Interviewer: How does a small protein grip an exposed strand edge, which offers backbone hydrogen bonds, while also covering the greasy helical surface beside it? That is the problem at this site on 1,4-dihydroxy-2-naphthoyl-CoA hydrolase from Planctomycetia.

The target sequence is: MNKPDVFSVQRRVEFCETDAAGIVHFAAFFPWMESAEHALLRSLGISVLPRHRDDTKPLTWPRVSAQCDYLSAARFEDELTVDVSVRNIGRSSVTYRFTFRCGDRMLARGQVVSVCCELADHGKLTKAPIPDSIRDALSRFLDAPESPQDSPDQPSV

The starting 64-residue minibinder is: GVEFLDARVKSHRGSNGKLYRYVRVIYKDKNGERRVRFFYIPPSSKLSDEELIKKAKEQIEADN

Folding the sequences together gives this model.
Amino acid sequence: MNKPDVFSVQRRVEFCETDAAGIVHFAAFFPWMESAEHALLRSLGISVLPRHRDDTKPLTWPRVSAQCDYLSAARFEDELTVDVSVRNIGRSSVTYRFTFRCGDRMLARGQVVSVCCELADHGKLTKAPIPDSIRDALSRFLDAPESPQDSPDQPSV
Amino acid sequence: GVEFLDARVKSHRGSNGKLYRYVRVIYKDKNGERRVRFFYIPPSSKLSDEELIKKAKEQIEADN
């Protein structure tokens, strides 16, 4: 039985990410998910920005949706572990899942859908199928459910 | 079922000056547990607040 690889990044909650009481503002999770997605892609050698070109058409990954379930408060100075997995790989889209933890305490669960696009000659983005090499690399992190969910604290899809 | 307790569009200006718009939904899931979910609203969105809230609730219902 193969377990998917787990990708994790660490981050410390900074004061600018908190309200006056030192509690993390909900909107902070959106840029945190973006940063974690980019870190996974970078670790796989997948370009995030088209300006660093190779000989092929540059790819970019616009996010078309993002959502986050907030479970427990995070505070200034908390050391967070952000676990990133892949829920689904479509023809041109990737659904990422994010788990935010402080030690054993689960703080939030997020989801982002990003779409593979090519940068056209006149700067327009066009949807493109995910190249096989990238699909294979992301598949190492694929953690899709095979049966009905049996844990009430995990969202389906 | 899901029981919706509050749903509204909110804004927050981050420390970088960027305005983040989102839908916040507070609800009880099928097990009676209170949950809070946020849905990011891109600046290019043309949907009304009412439409955004409707879509957010539909996603939560589909997930439960």

Designer: Every structure and verdict here comes from prediction, with no affinity measured. The binder's third strand pairs with target Ala66, Cys68 and Tyr70, while its side chains and those of neighbouring strands cover target Phe26, Ala27, Phe30 and Pro31. Each design is compared with the parent sequence, the best one up to that point.

Interviewer: What happens with binder Arg35 to Tyr?

Designer: The modelled interface deteriorates sharply. Arg35, on the third strand, only grazes target Leu71, yet with tyrosine there the binder has no reliable placement. So light a contact does not explain the loss.

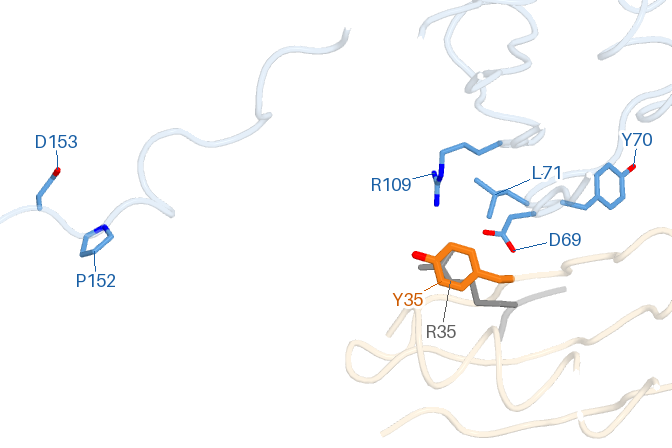
Binder Arg35 to Tyr near target Tyr70, Leu71 and Arg109, with the old side chain gray, the new one orange and target residues blue. The close-ups each come from a single predicted structure, whose polar contacts are dashed; some don't hold up in repeat predictions, and the text doesn't count them.

Interviewer: And Arg35 to Lys, Phe38 to Tyr, Gln59 to Glu and Asp63 to Asn together?

Designer: That is a far poorer predicted binder, with no dependable pose. Binder Phe38 sits against target Phe26, Phe30 and Tyr70, where an added hydroxyl might lack a partner, but no single mutation can be blamed.

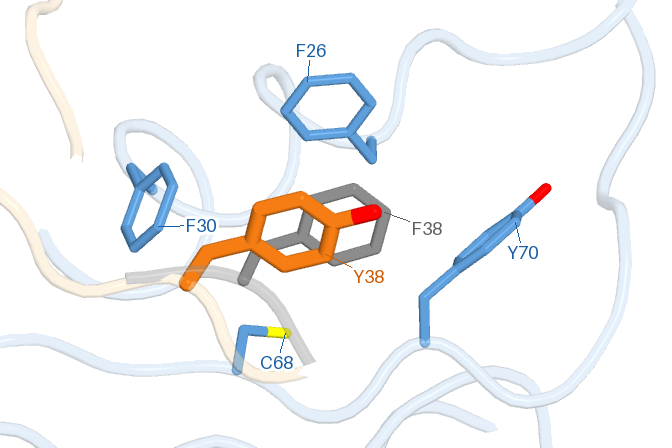
Binder Phe38 to Tyr beside target Phe26, Phe30, Cys68 and Tyr70.

Interviewer: What about Phe39 to Ser?

Designer: It outperforms in silico and becomes the parent sequence. The third-strand phenylalanine rests on target Gln67, whereas serine just brushes Ala66 and Gln67. The binder shifts, its Arg35 settling against target Leu71 while its Ser15 and Tyr20 leave target Cys16 and Pro31. Perhaps a small polar group lets the strand seat better by that glutamine.

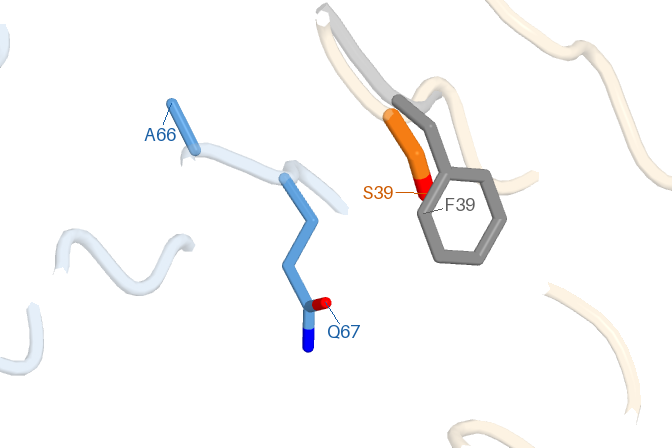
Binder Phe39 to Ser near target Ala66 and Gln67.

Interviewer: How does Val36 to Met fare?

Designer: It is expected to be a weaker binder. Methionine keeps the backbone hydrogen bond to target Tyr70 and adds side-chain contact with Phe26 and Tyr70. The pose moves, and binder Ser15 and Tyr20 gain contacts too, so the contacts leave the decline unexplained.

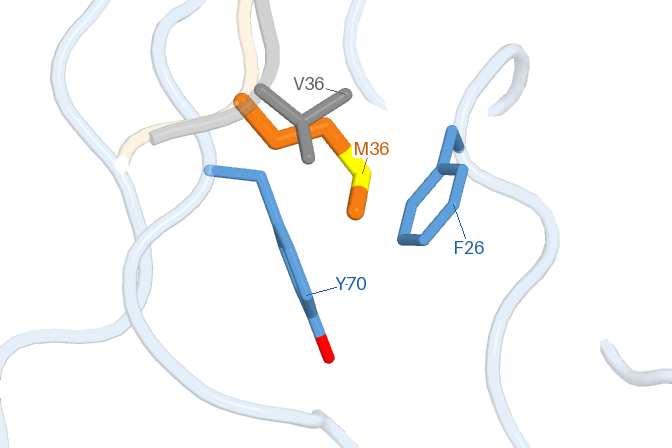
Binder Val36 to Met beside target Phe26 and Tyr70.

Interviewer: And Tyr22 to Glu?

Designer: It underperforms badly in silico. In the parent sequence, this second-strand ring lies against target Phe26 and Phe30; with glutamate, no convincing complex forms. Losing the ring and placing a charge on an oily surface are both plausible costs.

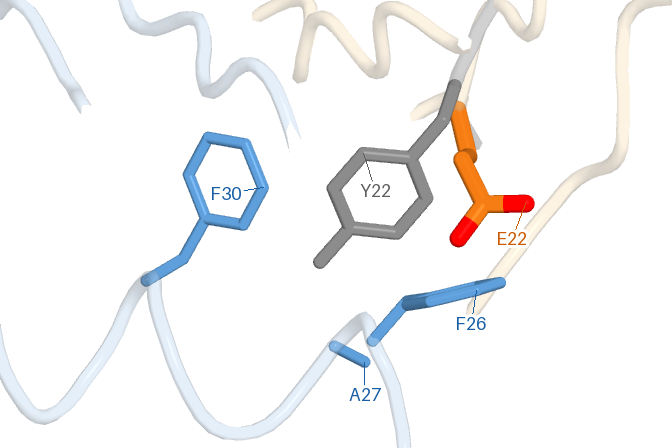
Binder Tyr22 to Glu near target Phe26, Ala27 and Phe30.

Interviewer: Take Arg35 to Glu, Arg37 to Ala, Phe38 to Tyr and Gln59 to Ile.

Designer: The modelled interface deteriorates severely, leaving the pose uncertain. Alanine cannot make binder Arg37's salt bridge to target Asp69, and a hydroxyl again arrives at the aromatic patch. Glutamate removes a like-charge pairing between binder Arg35 and target Arg109, but any benefit is hidden in the combination.

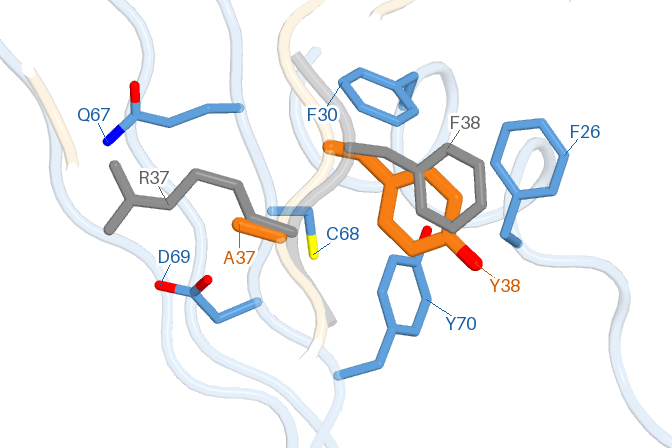
Binder Phe38 to Tyr and Arg37 to Ala near target Phe26, Phe30, Gln67 and Asp69, with the variant laid onto the earlier pose.

Interviewer: What does Tyr27 to Asn do?

Designer: It gives a poorer predicted binder. The second-strand tyrosine skims target Asp69, and asparagine makes no lasting contact. The ring may also support the binder's own fold.

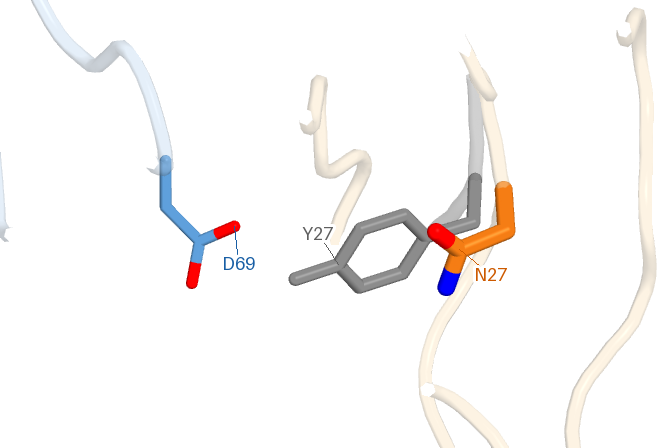
Binder Tyr27 to Asn near target Asp69.

Interviewer: And Pro42 to Ala?

Designer: This design underperforms in silico. A faint contact with target Val64 disappears. Proline restricts the backbone, so the loop after the pairing strand may also loosen.

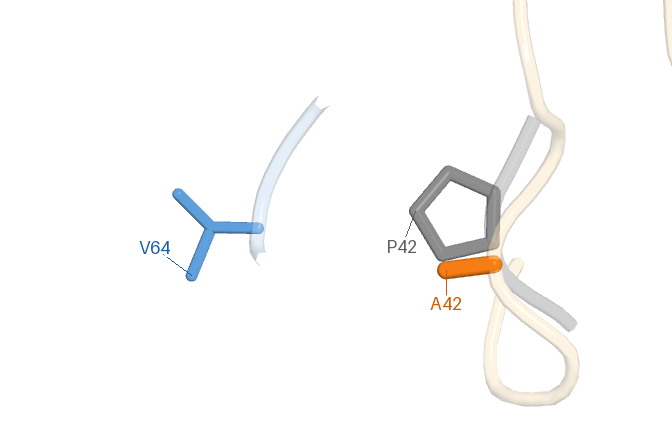
Binder Pro42 to Ala near target Val64.

Interviewer: Suppose we combine Tyr22 to Gln, Tyr27 to Phe, Pro42 to Asp and Asp63 to Met.

Designer: That is expected to be a much weaker binder, and it cannot be placed with confidence. It gives up the Tyr22 ring, the loop proline and a hydrogen bond that Asp63, on the binder's helix, now makes to target Gln67. Any of these could contribute.

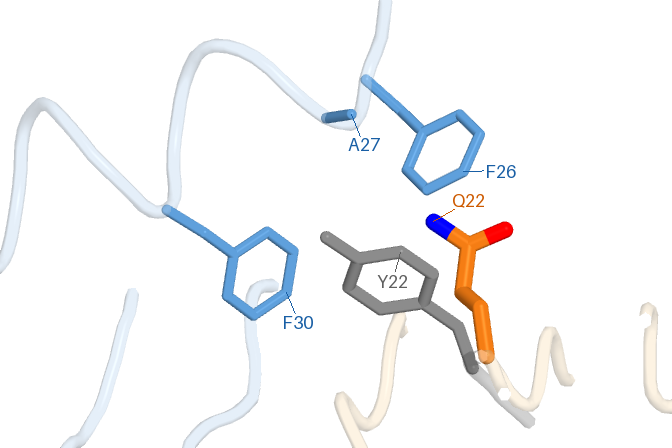
Binder Tyr22 to Gln near target Phe26, Ala27 and Phe30, with the variant laid onto the earlier pose.

Interviewer: How about Arg37 to Lys, Phe38 to Tyr, Gln59 to Arg and Asp63 to Ser?

Designer: It falls far behind in silico, without a trustworthy pose. Lysine keeps the charge that pairs with target Asp69 but changes its geometry, and serine replaces the partner of target Gln67. Tyr38 recurs in these collapses, though always in company, so it is only a suspect.

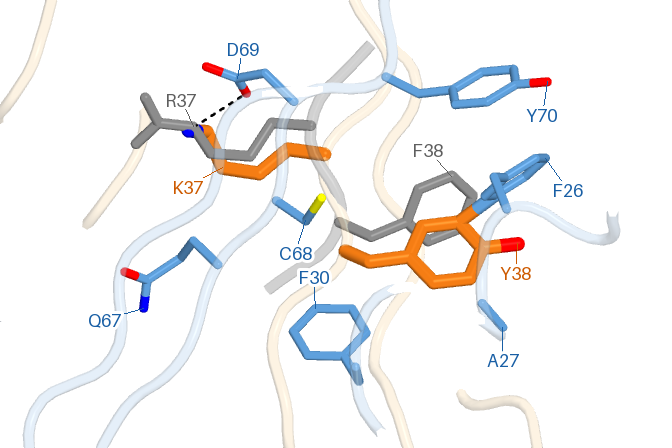
Binder Phe38 to Tyr and Arg37 to Lys near target Phe26, Phe30, Gln67, Asp69 and Tyr70.

Interviewer: What comes of Gly14 to Leu, Val36 to Met, Phe38 to Ile and Ile60 to Val?

Designer: The modelled interface improves, and all four pass into the parent sequence. Leu14, on the first strand, reaches target Ala27, Ala28 and Pro31, which glycine leaves alone. Met36 meets target Phe26 and Tyr70, Ile38 keeps phenylalanine's partners, and helical Val60 stays off the target. The new hydrophobic cover may help, but this design cannot apportion credit, and Met36 alone is unfavourable in the earlier background.

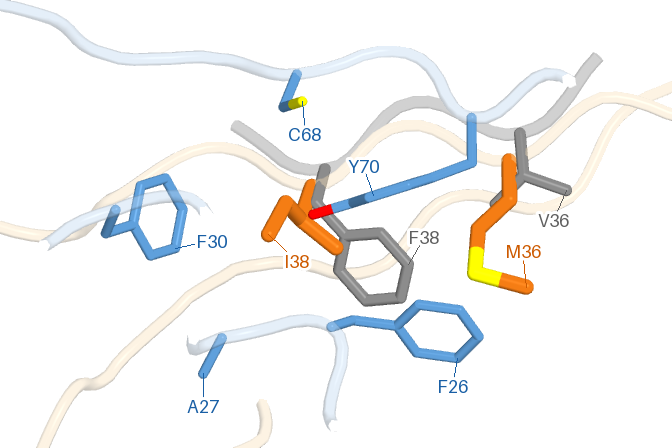
Binder Phe38 to Ile and Val36 to Met beside target Phe26, Phe30 and Tyr70.

Interviewer: And Asp63 to Asn by itself?

Designer: It is a much poorer predicted binder. The hydrogen bond to target Gln67 gives way to a glancing contact with Asp69, and binder Leu14, Tyr20 and Tyr22 rearrange on the target helix. The two side chains are similar in size, which suggests that the carboxylate, a strong hydrogen-bond acceptor, matters.

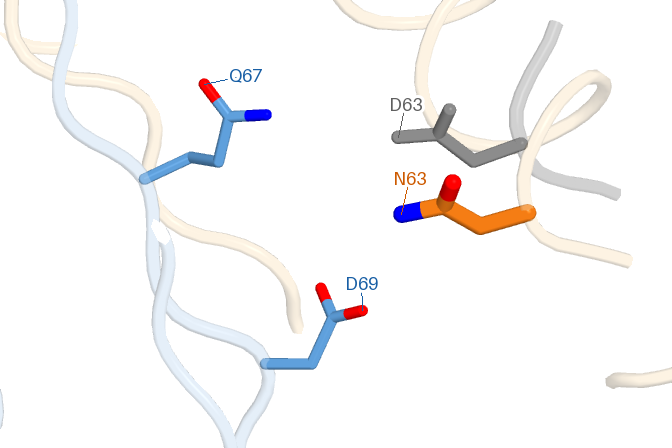
Binder Asp63 to Asn near target Gln67 and Asp69.

Interviewer: What about Leu14 to Asp, Asn16 to Tyr, Met36 to Gln and Ile38 to Trp?

Designer: The combination underperforms in silico. Asp14 loses leucine's hold on the target helix, and the loop residue Tyr16 loses a slight touch on target Pro31. Gln36 keeps only its backbone bond, while Trp38 retains isoleucine's partners. Reduced hydrophobic cover is a plausible cause, though the mutations are not separated.

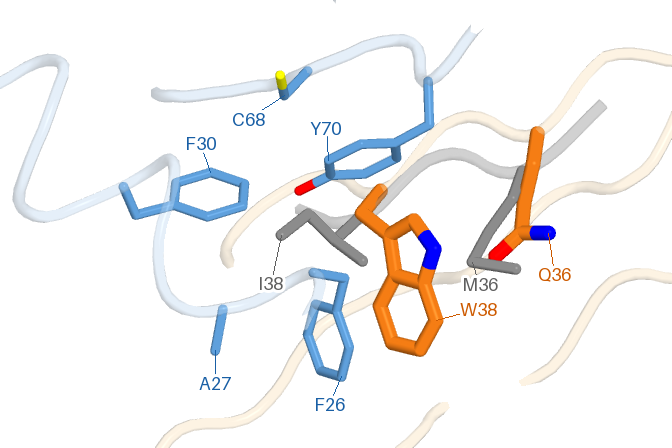
Binder Ile38 to Trp and Met36 to Gln near target Phe26, Phe30 and Tyr70.

Interviewer: What if Ile38 goes back to Phe?

Designer: Predicted binding is about the same, so Ile38 stays. Both residues contact target Phe26, Phe30 and Tyr70 and make the backbone bond to Cys68. The isoleucine therefore seems unlikely to account for the earlier gain.

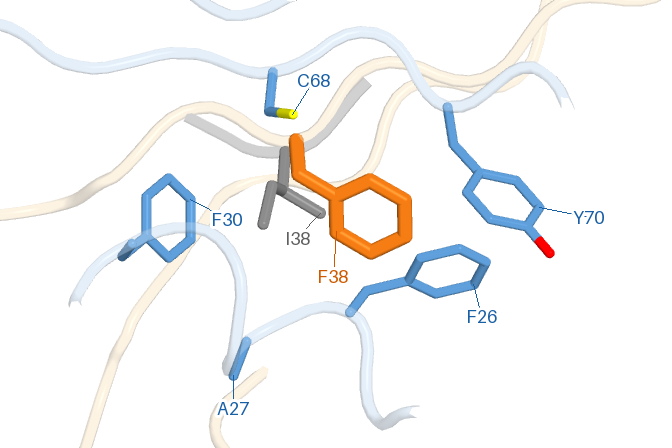
Binder Ile38 to Phe beside target Phe26, Phe30, Cys68 and Tyr70.

Interviewer: And Tyr40 to Gln?

Designer: It performs comparably in silico and is not carried forward. At this end of the pairing strand, glutamine preserves the contacts with target Phe30 and Ala66 and the backbone bond to Ala66. Tyrosine's ring appears dispensable.

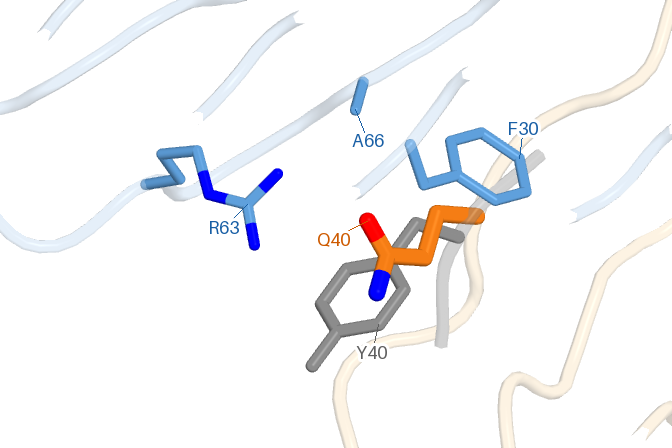
Binder Tyr40 to Gln near target Phe30, Arg63 and Ala66.

Interviewer: And Tyr40 to Trp?

Designer: It is expected to be a stronger binder and becomes the parent sequence. Tryptophan keeps those interactions and extends to target Arg63 and Ser65. Its broad indole probably helps by covering surface that neither tyrosine nor glutamine engages.

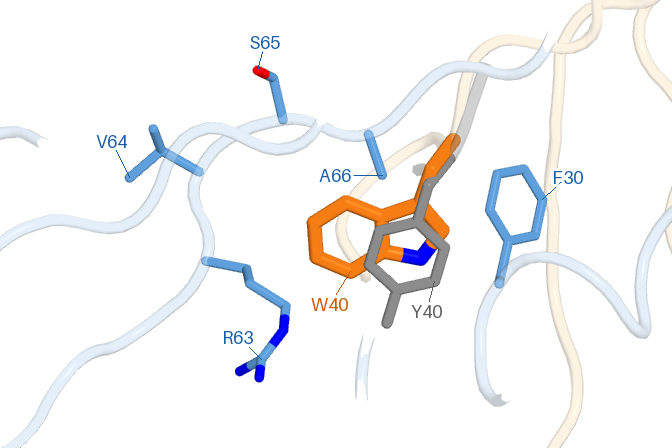
Binder Tyr40 to Trp beside target Phe30, Arg63, Ser65 and Ala66.

Interviewer: What happens when Leu14 returns to Gly?

Designer: The modelled interface deteriorates. Contact with target Ala27, Ala28 and Pro31 vanishes, and binder Tyr20 leaves target Phe30 and Pro31. This isolates a contribution from leucine, which seems to cover the helix and steady a neighbour.

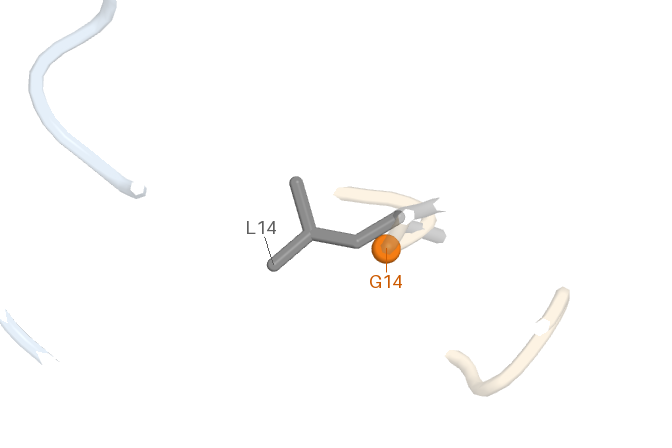
Binder Leu14 to Gly, with the old binder laid onto the new pose and no target residue close enough to draw.

Interviewer: And Ile38 to Trp alone?

Designer: That is a poorer predicted binder. Tryptophan still meets target Phe26 and Phe30 and keeps the backbone bond to Cys68, but no longer nestles against that cysteine. Binder Leu14, Ser15 and Tyr20 lose contacts while His12 and Tyr22 gain some. The indole may be too bulky for a space that accepts isoleucine or phenylalanine.

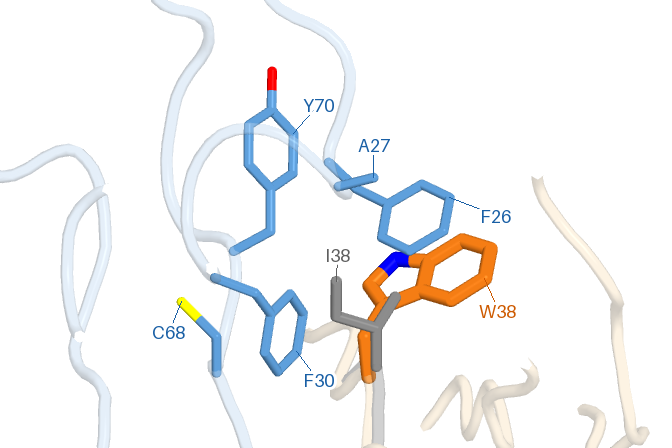
Binder Ile38 to Trp beside target Phe26, Phe30, Cys68 and Tyr70.

Interviewer: Which design comes out best overall?

Designer: The one carrying Gly14 to Leu, Val36 to Met, Phe38 to Ile, Phe39 to Ser, Tyr40 to Trp and Ile60 to Val. It is a far better predicted binder than the start, with a confidently modelled interface.

Its sequence is: GVEFLDARVKSHRLSNGKLYRYVRVIYKDKNGERRMRISWIPPSSKLSDEELIKKAKEQVEADN

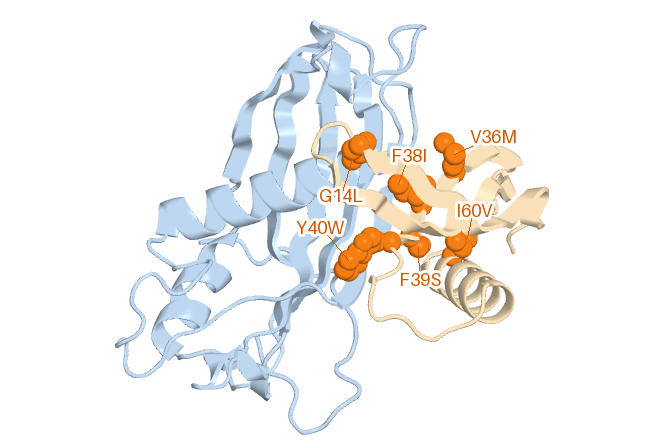
The whole final complex, with the target pale blue, the binder pale orange and side chains that differ from the start as orange spheres.

Interviewer: So what does this target want from a binder?

Designer: The predictions favor a strand whose positions 36, 38 and 40 pair with the backbone of target Tyr70, Cys68 and Ala66. They favor isoleucine or phenylalanine at 38, a broad tryptophan at 40 and a small serine at 39. Met36 is retained, without a demonstrated benefit of its own.

Over the target helix, they favor hydrophobic cover from binder Leu14 and Tyr22, with Tyr20 alongside. Among polar contacts, binder Asp63 to target Gln67 has the clearest support; binder Arg37 to target Asp69 and binder His12 to target His25 persist but are not tested alone.

They disfavor glutamate at binder position 22, tryptophan at 38, asparagine at 63 and, less certainly, tyrosine at 38. They also favor keeping binder Tyr27, Arg35 and Pro42, where even lightly engaged side chains prove costly to replace.